The target is an EthD domain-containing protein from Actinomycetes.

Target sequence: MTVSYFALYQTPDDPADFEEKYFGTHVPLVEKTPGLVENRVHRVIRQFVGKPAYHLIAELVFTSPEAMKAAFASPEWAASGENLQQWGGMELVTMFSAEPHGPGPTPG

Starting nanobody sequence, numbered sequentially along the chain: EVQLVESGGGLVQPGRSLTLSCAASGFTFTEYVMGWYRQAPGKQRELVAAIHDSSTMYADSVKGRFTISRDNAKNSIYLQMNSLRPEDTALYYCAAKDSELFSAYWGQGTQVTVSS

The predicted pose of the binder on its target:
Amino acid sequence: MTVSYFALYQTPDDPADFEEKYFGTHVPLVEKTPGLVENRVHRVIRQFVGKPAYHLIAELVFTSPEAMKAAFASPEWAASGENLQQWGGMELVTMFSAEPHGPGPTPG
Amino acid sequence: EVQLVESGGGLVQPGRSLTLSCAASGFTFTEYVMGWYRQAPGKQRELVAAIHDSSTMYADSVKGRFTISRDNAKNSIYLQMNSLRPEDTALYYCAAKDSELFSAYWGQGTQVTVSS
């Protein structure tokens, strides 16, 4: 069962500068993460309701919780986190992991 | 108390070698991604090398010249720097990173200067 790591970025003061650093420096490091199946990045077109306001959503797909845990222990993951802290992306991000909900959960 | 103490820096001529050491205390050393980072004046800090268990990563600029290693019995990591170049001049920091919580311990740094 795949699992995903989500990173939700709040609207930055300067979106052009954010995207230059994010796509130019952060994404190449993230893509070196061992066990990463897919890096799905979405720019928010319109936020209909809810706070805070989000600019960009990343989904990092792994084959299993064990694969994701191993990725977090990797030097590559540590380098991507350092990059995010250096240019200030860490100040904007909310991160969590999630699993897909299958068809019809067990009754209970 | 958590401490990371770097040593081994100095002034060396281009083409020479240095070995940096970092002694760690106050935490479970093997649970962290340990690494060397460097910062030259006017530049951002950059990763040089990192290690966890047997897995290593190197910056492209040092690959083939620098080797990170660890000694778990001594709670230490090392950076063997061969074929040093003037652009390797920087303050070198040891760091222990917990990448799930995005937290890190940092040493105070040791200066490496490569000059004729």

All structures and binding effects described here are predicted by computation, and none has been measured in a laboratory.

## Trial 1: Val33→Ala

With Val33→Ala applied in CDR1, binding to the target is predicted to be reduced. Neither the starting design nor this variant can be placed reliably on the target, so no contact explains the cost of the smaller side chain. The starting design remains the running best.

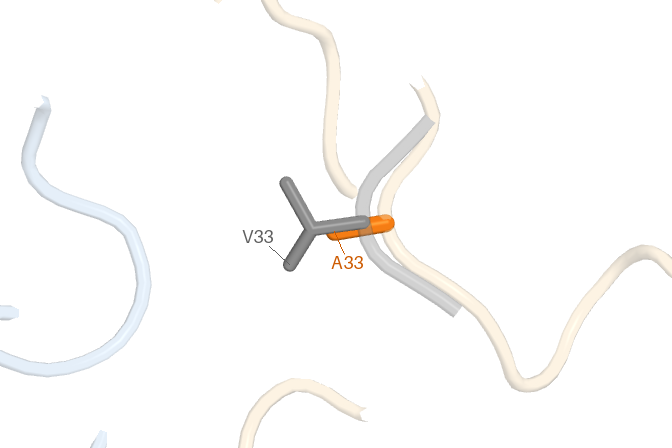
Val33→Ala, with the old binder laid onto the new pose and no target residue near enough to draw; close-ups show old side chains in gray, new ones in orange and target residues in blue. Here and below, any dashes link polar atoms that lie close in one sampled model; some don't hold up in repeat predictions, and the text doesn't count them.

## Trial 2: Phe102→Ser

Phe102→Ser is expected to bind more loosely than the running best. The replacement exchanges a large aromatic group in CDR3 for a small polar one. Lost hydrophobic surface is a plausible cause, although the binding geometry remains uncertain. Phe102 is retained.

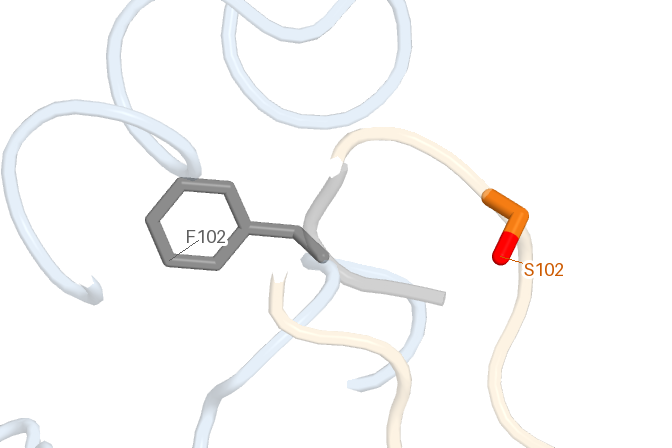
Phe102→Ser, with the old binder laid onto the new pose and no target residue within drawing range.

## Trial 3: Ser55→Leu

Modelled binding after Ser55→Leu is reduced. Leucine removes a hydroxyl from CDR2 and adds nonpolar bulk, but without a dependable complex neither change can be tied to a contact. Ser55 stays.

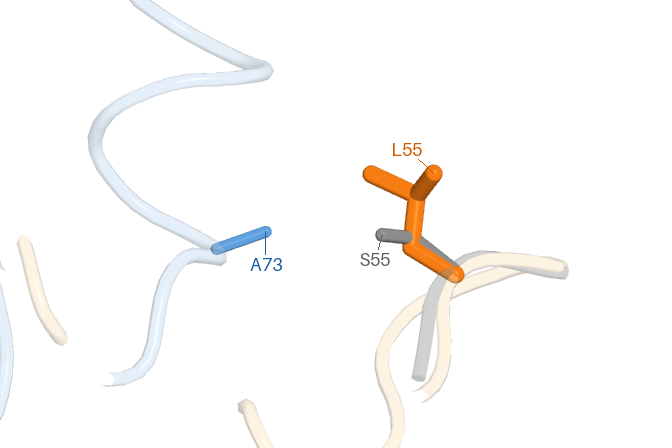
Ser55→Leu near target Ala73, with the old binder laid onto the new pose.

## Trial 4: Met57→Glu

Met57→Glu carries a predicted loss of affinity. A flexible hydrophobic side chain in CDR2 becomes a carboxylate, which would be costly to bury. This explanation is tentative because the binder's placement is still unresolved. Met57 is kept.

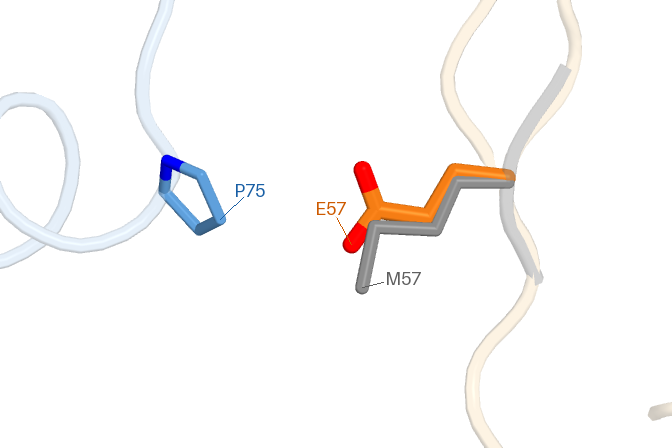
Met57→Glu near target Pro75, with the old binder laid onto the new pose.

## Trial 5: Ser99→Gly

The Ser99→Gly variant's engagement with the target is predicted to intensify greatly. A well-defined complex now emerges, in which the backbone of Gly99 in CDR3 forms a hydrogen bond to Trp77 on a target helix. Glycine has no side chain and adopts backbone angles that other residues disfavor, so it may let the loop settle closely against this helix. The variant becomes the running best.

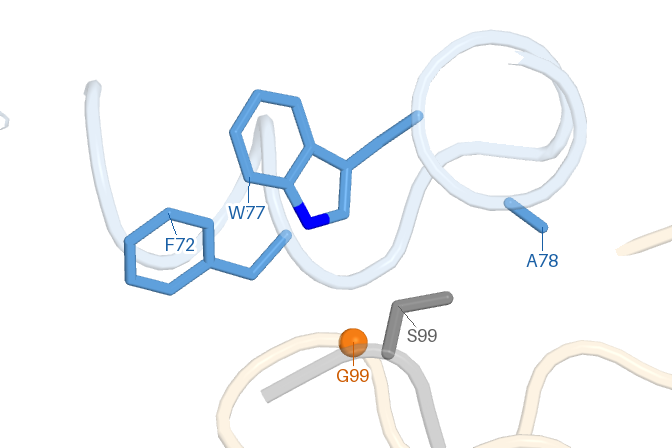
Ser99→Gly with target Phe72, Trp77 and Ala78.

## Trial 6: Gly99→Ala

With Gly99→Ala, computed binding comes out far weaker than for the running best. The arrangement that included the hydrogen bond to target Trp77 is no longer reliably predicted. That a single methyl group has this effect suggests a strict limit on space or backbone shape, and Gly99 stays.

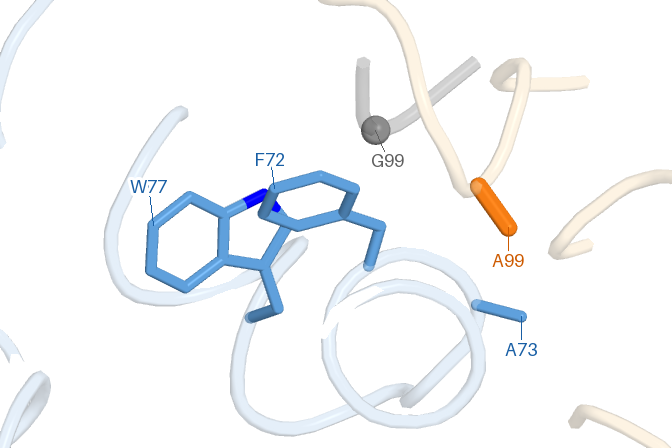
Gly99→Ala, laid onto the earlier design's pose, with target Phe72, Ala73 and Trp77.

## Trial 7: Glu100→Thr

With Glu100→Thr applied, binding is predicted to be sharply reduced. Glu100 in CDR3 rests against target Phe72, whereas the threonine variant has no dependable placement. Glutamate's methylene groups can lie against an aromatic ring, and the shorter, β-branched threonine may lack that reach or distort the loop. Glu100 is retained.

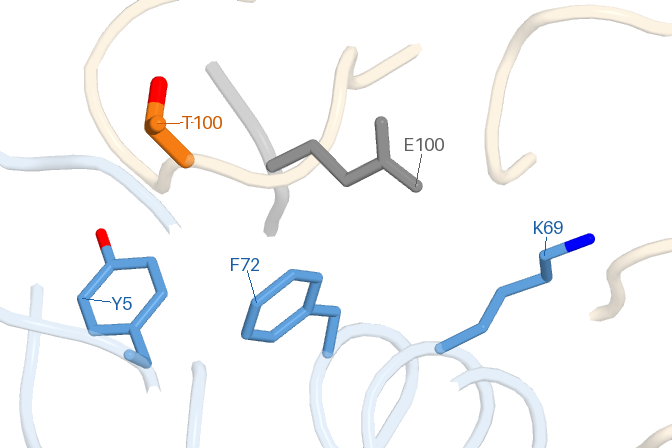
Glu100→Thr with target Tyr5, Lys69 and Phe72.

## Trial 8: His52→Gly

His52→Gly is expected to bind more tightly than the running best. His52 in CDR2 lies against target Ala73 and Pro75 and hydrogen-bonds to the Ala73 backbone, while glycine only grazes these residues.

Elsewhere, binder Tyr37 gains a hydrogen bond to target Glu82, and binder Ser55 gains one to target Glu76. Binder Arg45 loses its salt bridge with target Glu82 and its backbone hydrogen bond to target Gln86, and binder Leu47 loses its packing against target Ala79. Removing the ring apparently lets the nanobody shift into a better overall fit. Gly52 is carried forward with Gly99.

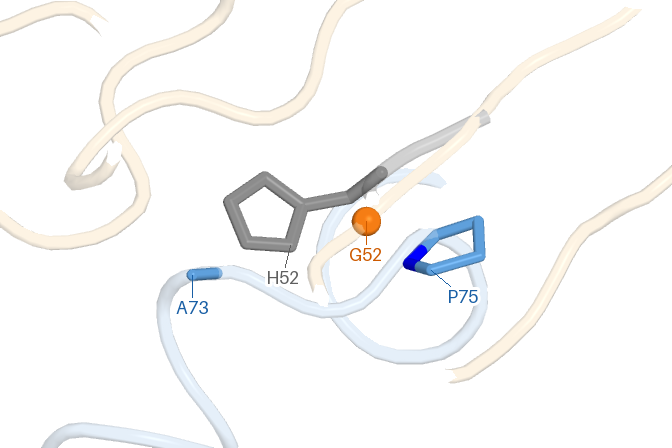
His52→Gly with target Ala73 and Pro75.

## Trial 9: Val33→Ala

Modelled binding after Val33→Ala, now made alongside both glycines, is improved. Valine contacts target Ala73, Ser74, Pro75 and Ala78. Alanine keeps the contact with Ser74 and forms a main-chain hydrogen bond with the backbone of Ala73, while binder Lys97 gains packing against target Ala78.

The smaller side chain probably lets the two backbones approach. The same replacement is unfavorable in trial 1, so its value appears to depend on the surrounding loops. Ala33 joins the running best.

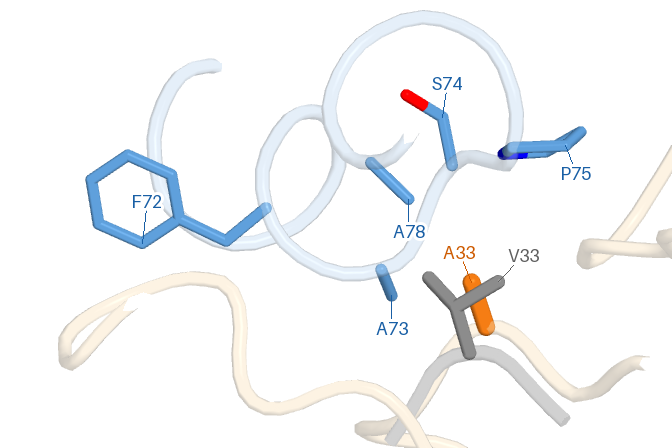
Val33→Ala with target Phe72, Ala73, Ser74, Pro75 and Ala78.

## Trial 10: Tyr32→His

Tyr32→His brings little predicted change in affinity. Both rings make only marginal contact with target Ala73, which suggests that this CDR1 position has no particular need for the tyrosine hydroxyl. The running best keeps Tyr32.

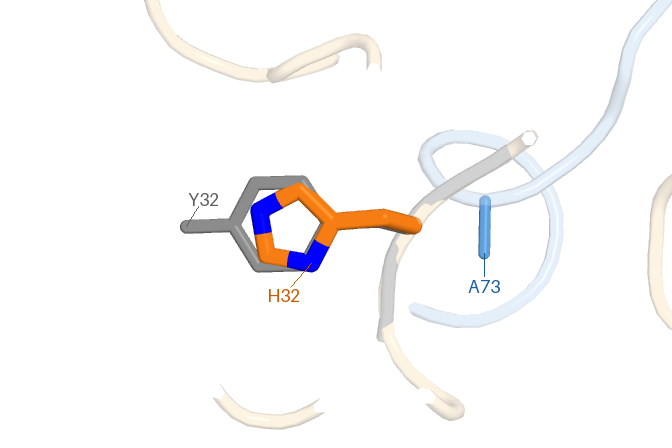
Tyr32→His with target Ala73.

## Trial 11: Gly99→Thr

The Gly99→Thr variant's engagement with the target is predicted to fade severely. In place of glycine's hydrogen bond to target Trp77, threonine bonds to the backbone of target Phe72 and presses against Trp77 and Ala78. Binder Phe102, however, loses its packing against Trp77. The new contacts seem a poor exchange for the original seating of CDR3, and Gly99 remains.

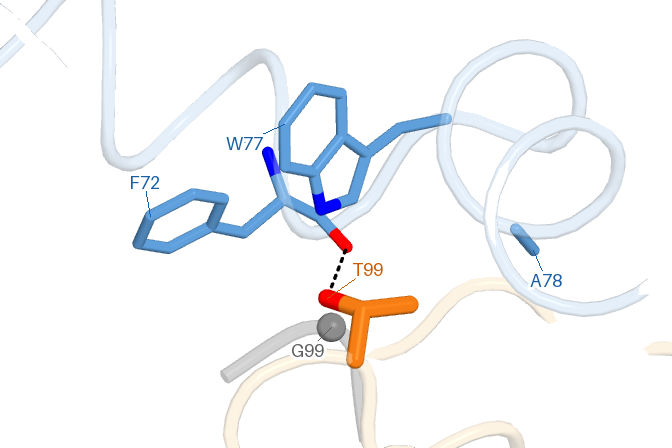
Gly99→Thr with target Phe72, Trp77 and Ala78.

## Trial 12: Ala50→Leu

With Ala50→Leu, computed binding comes out about equal to that of the running best. Alanine in CDR2 only brushes target Pro75, whereas leucine sits against it. The contacts do not explain why this added nonpolar packing brings no benefit. Ala50 is kept.

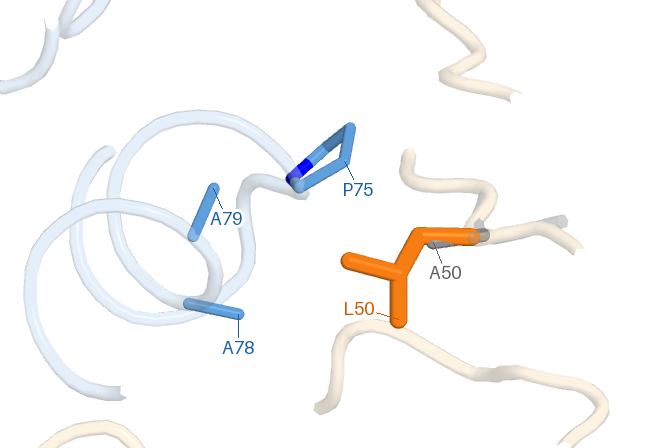
Ala50→Leu with target Pro75, Ala78 and Ala79.

## Trial 13: Tyr32→Glu

With Tyr32→Glu applied, binding is predicted to be greatly reduced. Tyrosine scarcely reaches target Ala73, yet the glutamate variant has no reliable binding geometry. Direct contact cannot readily account for this. The ring may support the binder's loops, or another negative charge beside binder Glu31 may disturb them. Tyr32 stays.

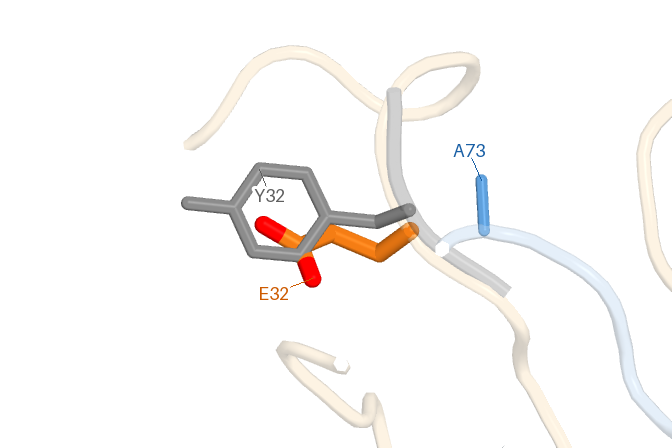
Tyr32→Glu with target Ala73.

## Trial 14: Gly99→Ser

Gly99→Ser is expected to bind far more loosely than the running best. Restoring the starting residue trades the hydrogen bond to target Trp77 for contact with target Phe72, and binder Glu100 loses its own contact with that ring. Alanine, threonine and serine all fare poorly, which suggests that any side chain here disrupts CDR3. Gly99 is retained.

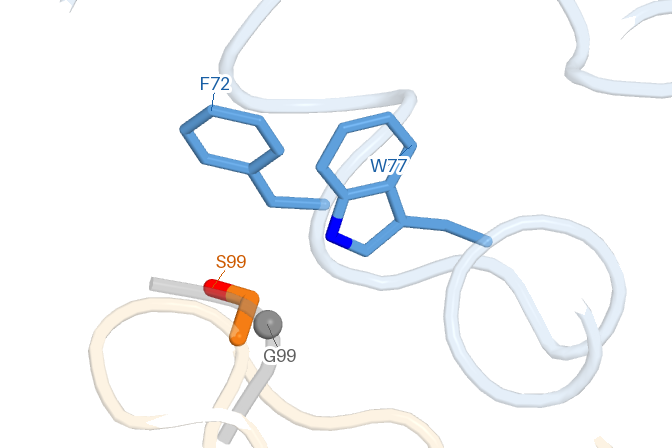
Gly99→Ser with target Phe72 and Trp77.

## Trial 15: Tyr32→Phe

Modelled binding after Tyr32→Phe is essentially unchanged. Phenylalanine preserves the glancing contact with target Ala73. Like histidine, it suggests that an aromatic ring suffices here without the hydroxyl. The replacement is not carried forward.

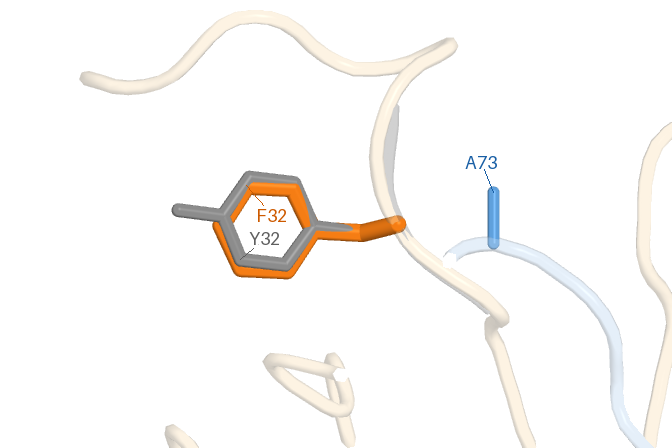
Tyr32→Phe with target Ala73.

## Trial 16: Glu31→Lys

Glu31→Lys has no appreciable predicted effect on affinity. Glu31 in CDR1 lies against target Lys69 and forms a salt bridge with it. Lysine instead brings two positive charges close together, and binder Lys97 also loses its packing against target Glu82. These contacts do not explain the neutral result, although water may screen the charges. Glu31 stays.

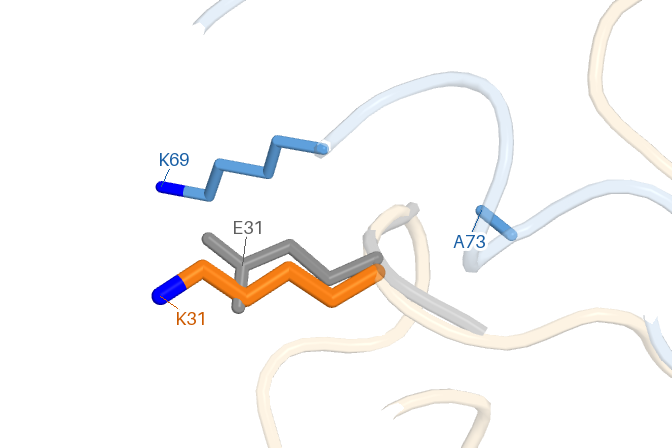
Glu31→Lys with target Lys69 and Ala73.

## Trial 17: Tyr32→Gly

The Tyr32→Gly variant's engagement with the target is predicted to weaken. Like tyrosine, glycine makes only faint contact, here with target Phe72 as well as Ala73. The neighboring binder Ala33 loses its backbone hydrogen bond with target Ala73 and shifts its packing from Ser74 to Pro75, while binder Lys97 no longer rests against target Glu82. The ring therefore probably helps to hold CDR1 in register, and Tyr32 is kept.

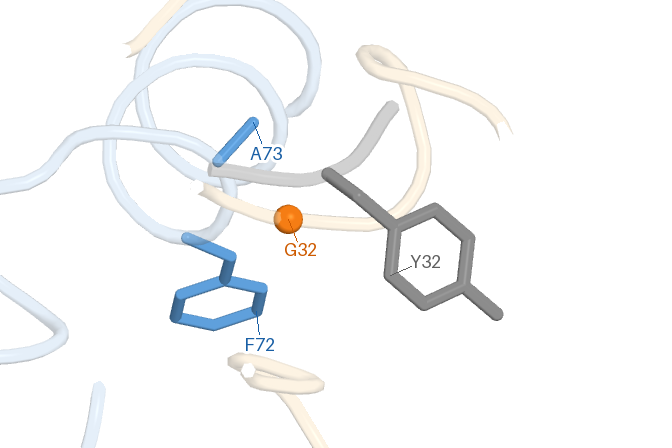
Tyr32→Gly with target Phe72 and Ala73.

## Trial 18: Ala33→His

With Ala33→His, computed binding comes out far weaker than for the running best. Alanine bonds to the backbone of target Ala73 and sits against Ser74, whereas the histidine variant cannot be placed with confidence. An imidazole ring is probably too large for a site where alanine is already preferred to valine. Ala33 remains.

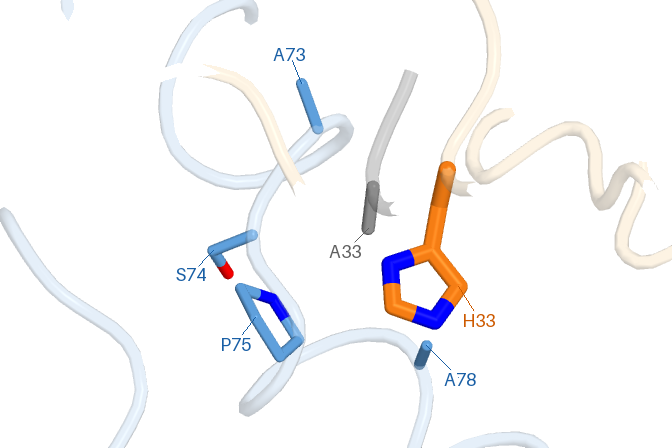
Ala33→His with target Ala73, Ser74, Pro75 and Ala78.

## The final design and the target's preferences

The best design overall is that of trial 9, which carries Val33→Ala + His52→Gly + Ser99→Gly. It is predicted to bind far better than the starting design, through a confidently modelled interface.

Final sequence: EVQLVESGGGLVQPGRSLTLSCAASGFTFTEYAMGWYRQAPGKQRELVAAIGDSSTMYADSVKGRFTISRDNAKNSIYLQMNSLRPEDTALYYCAAKDGELFSAYWGQGTQVTVSS

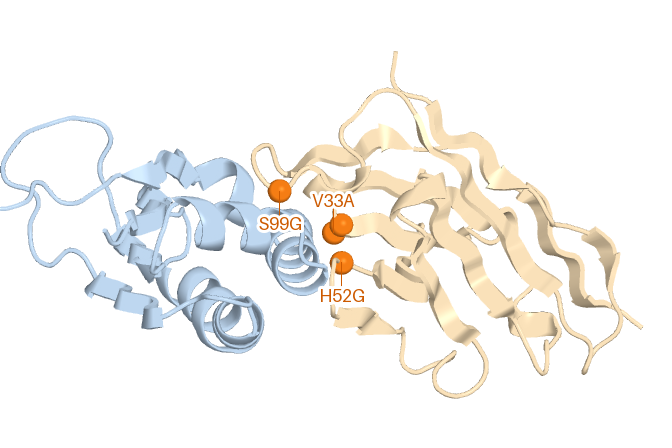
The final complex, with the target in pale blue, the binder in pale orange and the side chains that differ from the start as orange spheres.

The predictions favor a binder that fits closely against the target's largely helical surface from Lys69 to Gln85. In CDR3, they favor glycine at 99 for the backbone hydrogen bond to target Trp77, and glutamate over threonine at 100, against target Phe72. A large hydrophobic side chain suits position 102, where phenylalanine contacts target Trp77, Gly81, Met90 and Met95 and bonds through its backbone to Gln85.

Around this loop, the modelled interface pairs the target's acidic residues with donors from the binder. Target Glu82 takes a salt bridge from Lys97 and a hydrogen bond from framework Tyr37, and target Glu76 accepts one from Ser55. Binder Met57 adds nonpolar contact with target Pro75, Glu76 and Ala79. Close approach appears to be helped by glycine at binder position 52 and, once both glycines are present, by alanine at 33, supported by an aromatic ring at 32. The charge at 31 and the added bulk of leucine at 50 matter little.

The predictions disfavor a side chain at binder position 99, bulk at 33, loss of the ring at 32 and threonine at 100. With less structural support, they also disfavor leucine at 55, glutamate at 57 and serine at 102.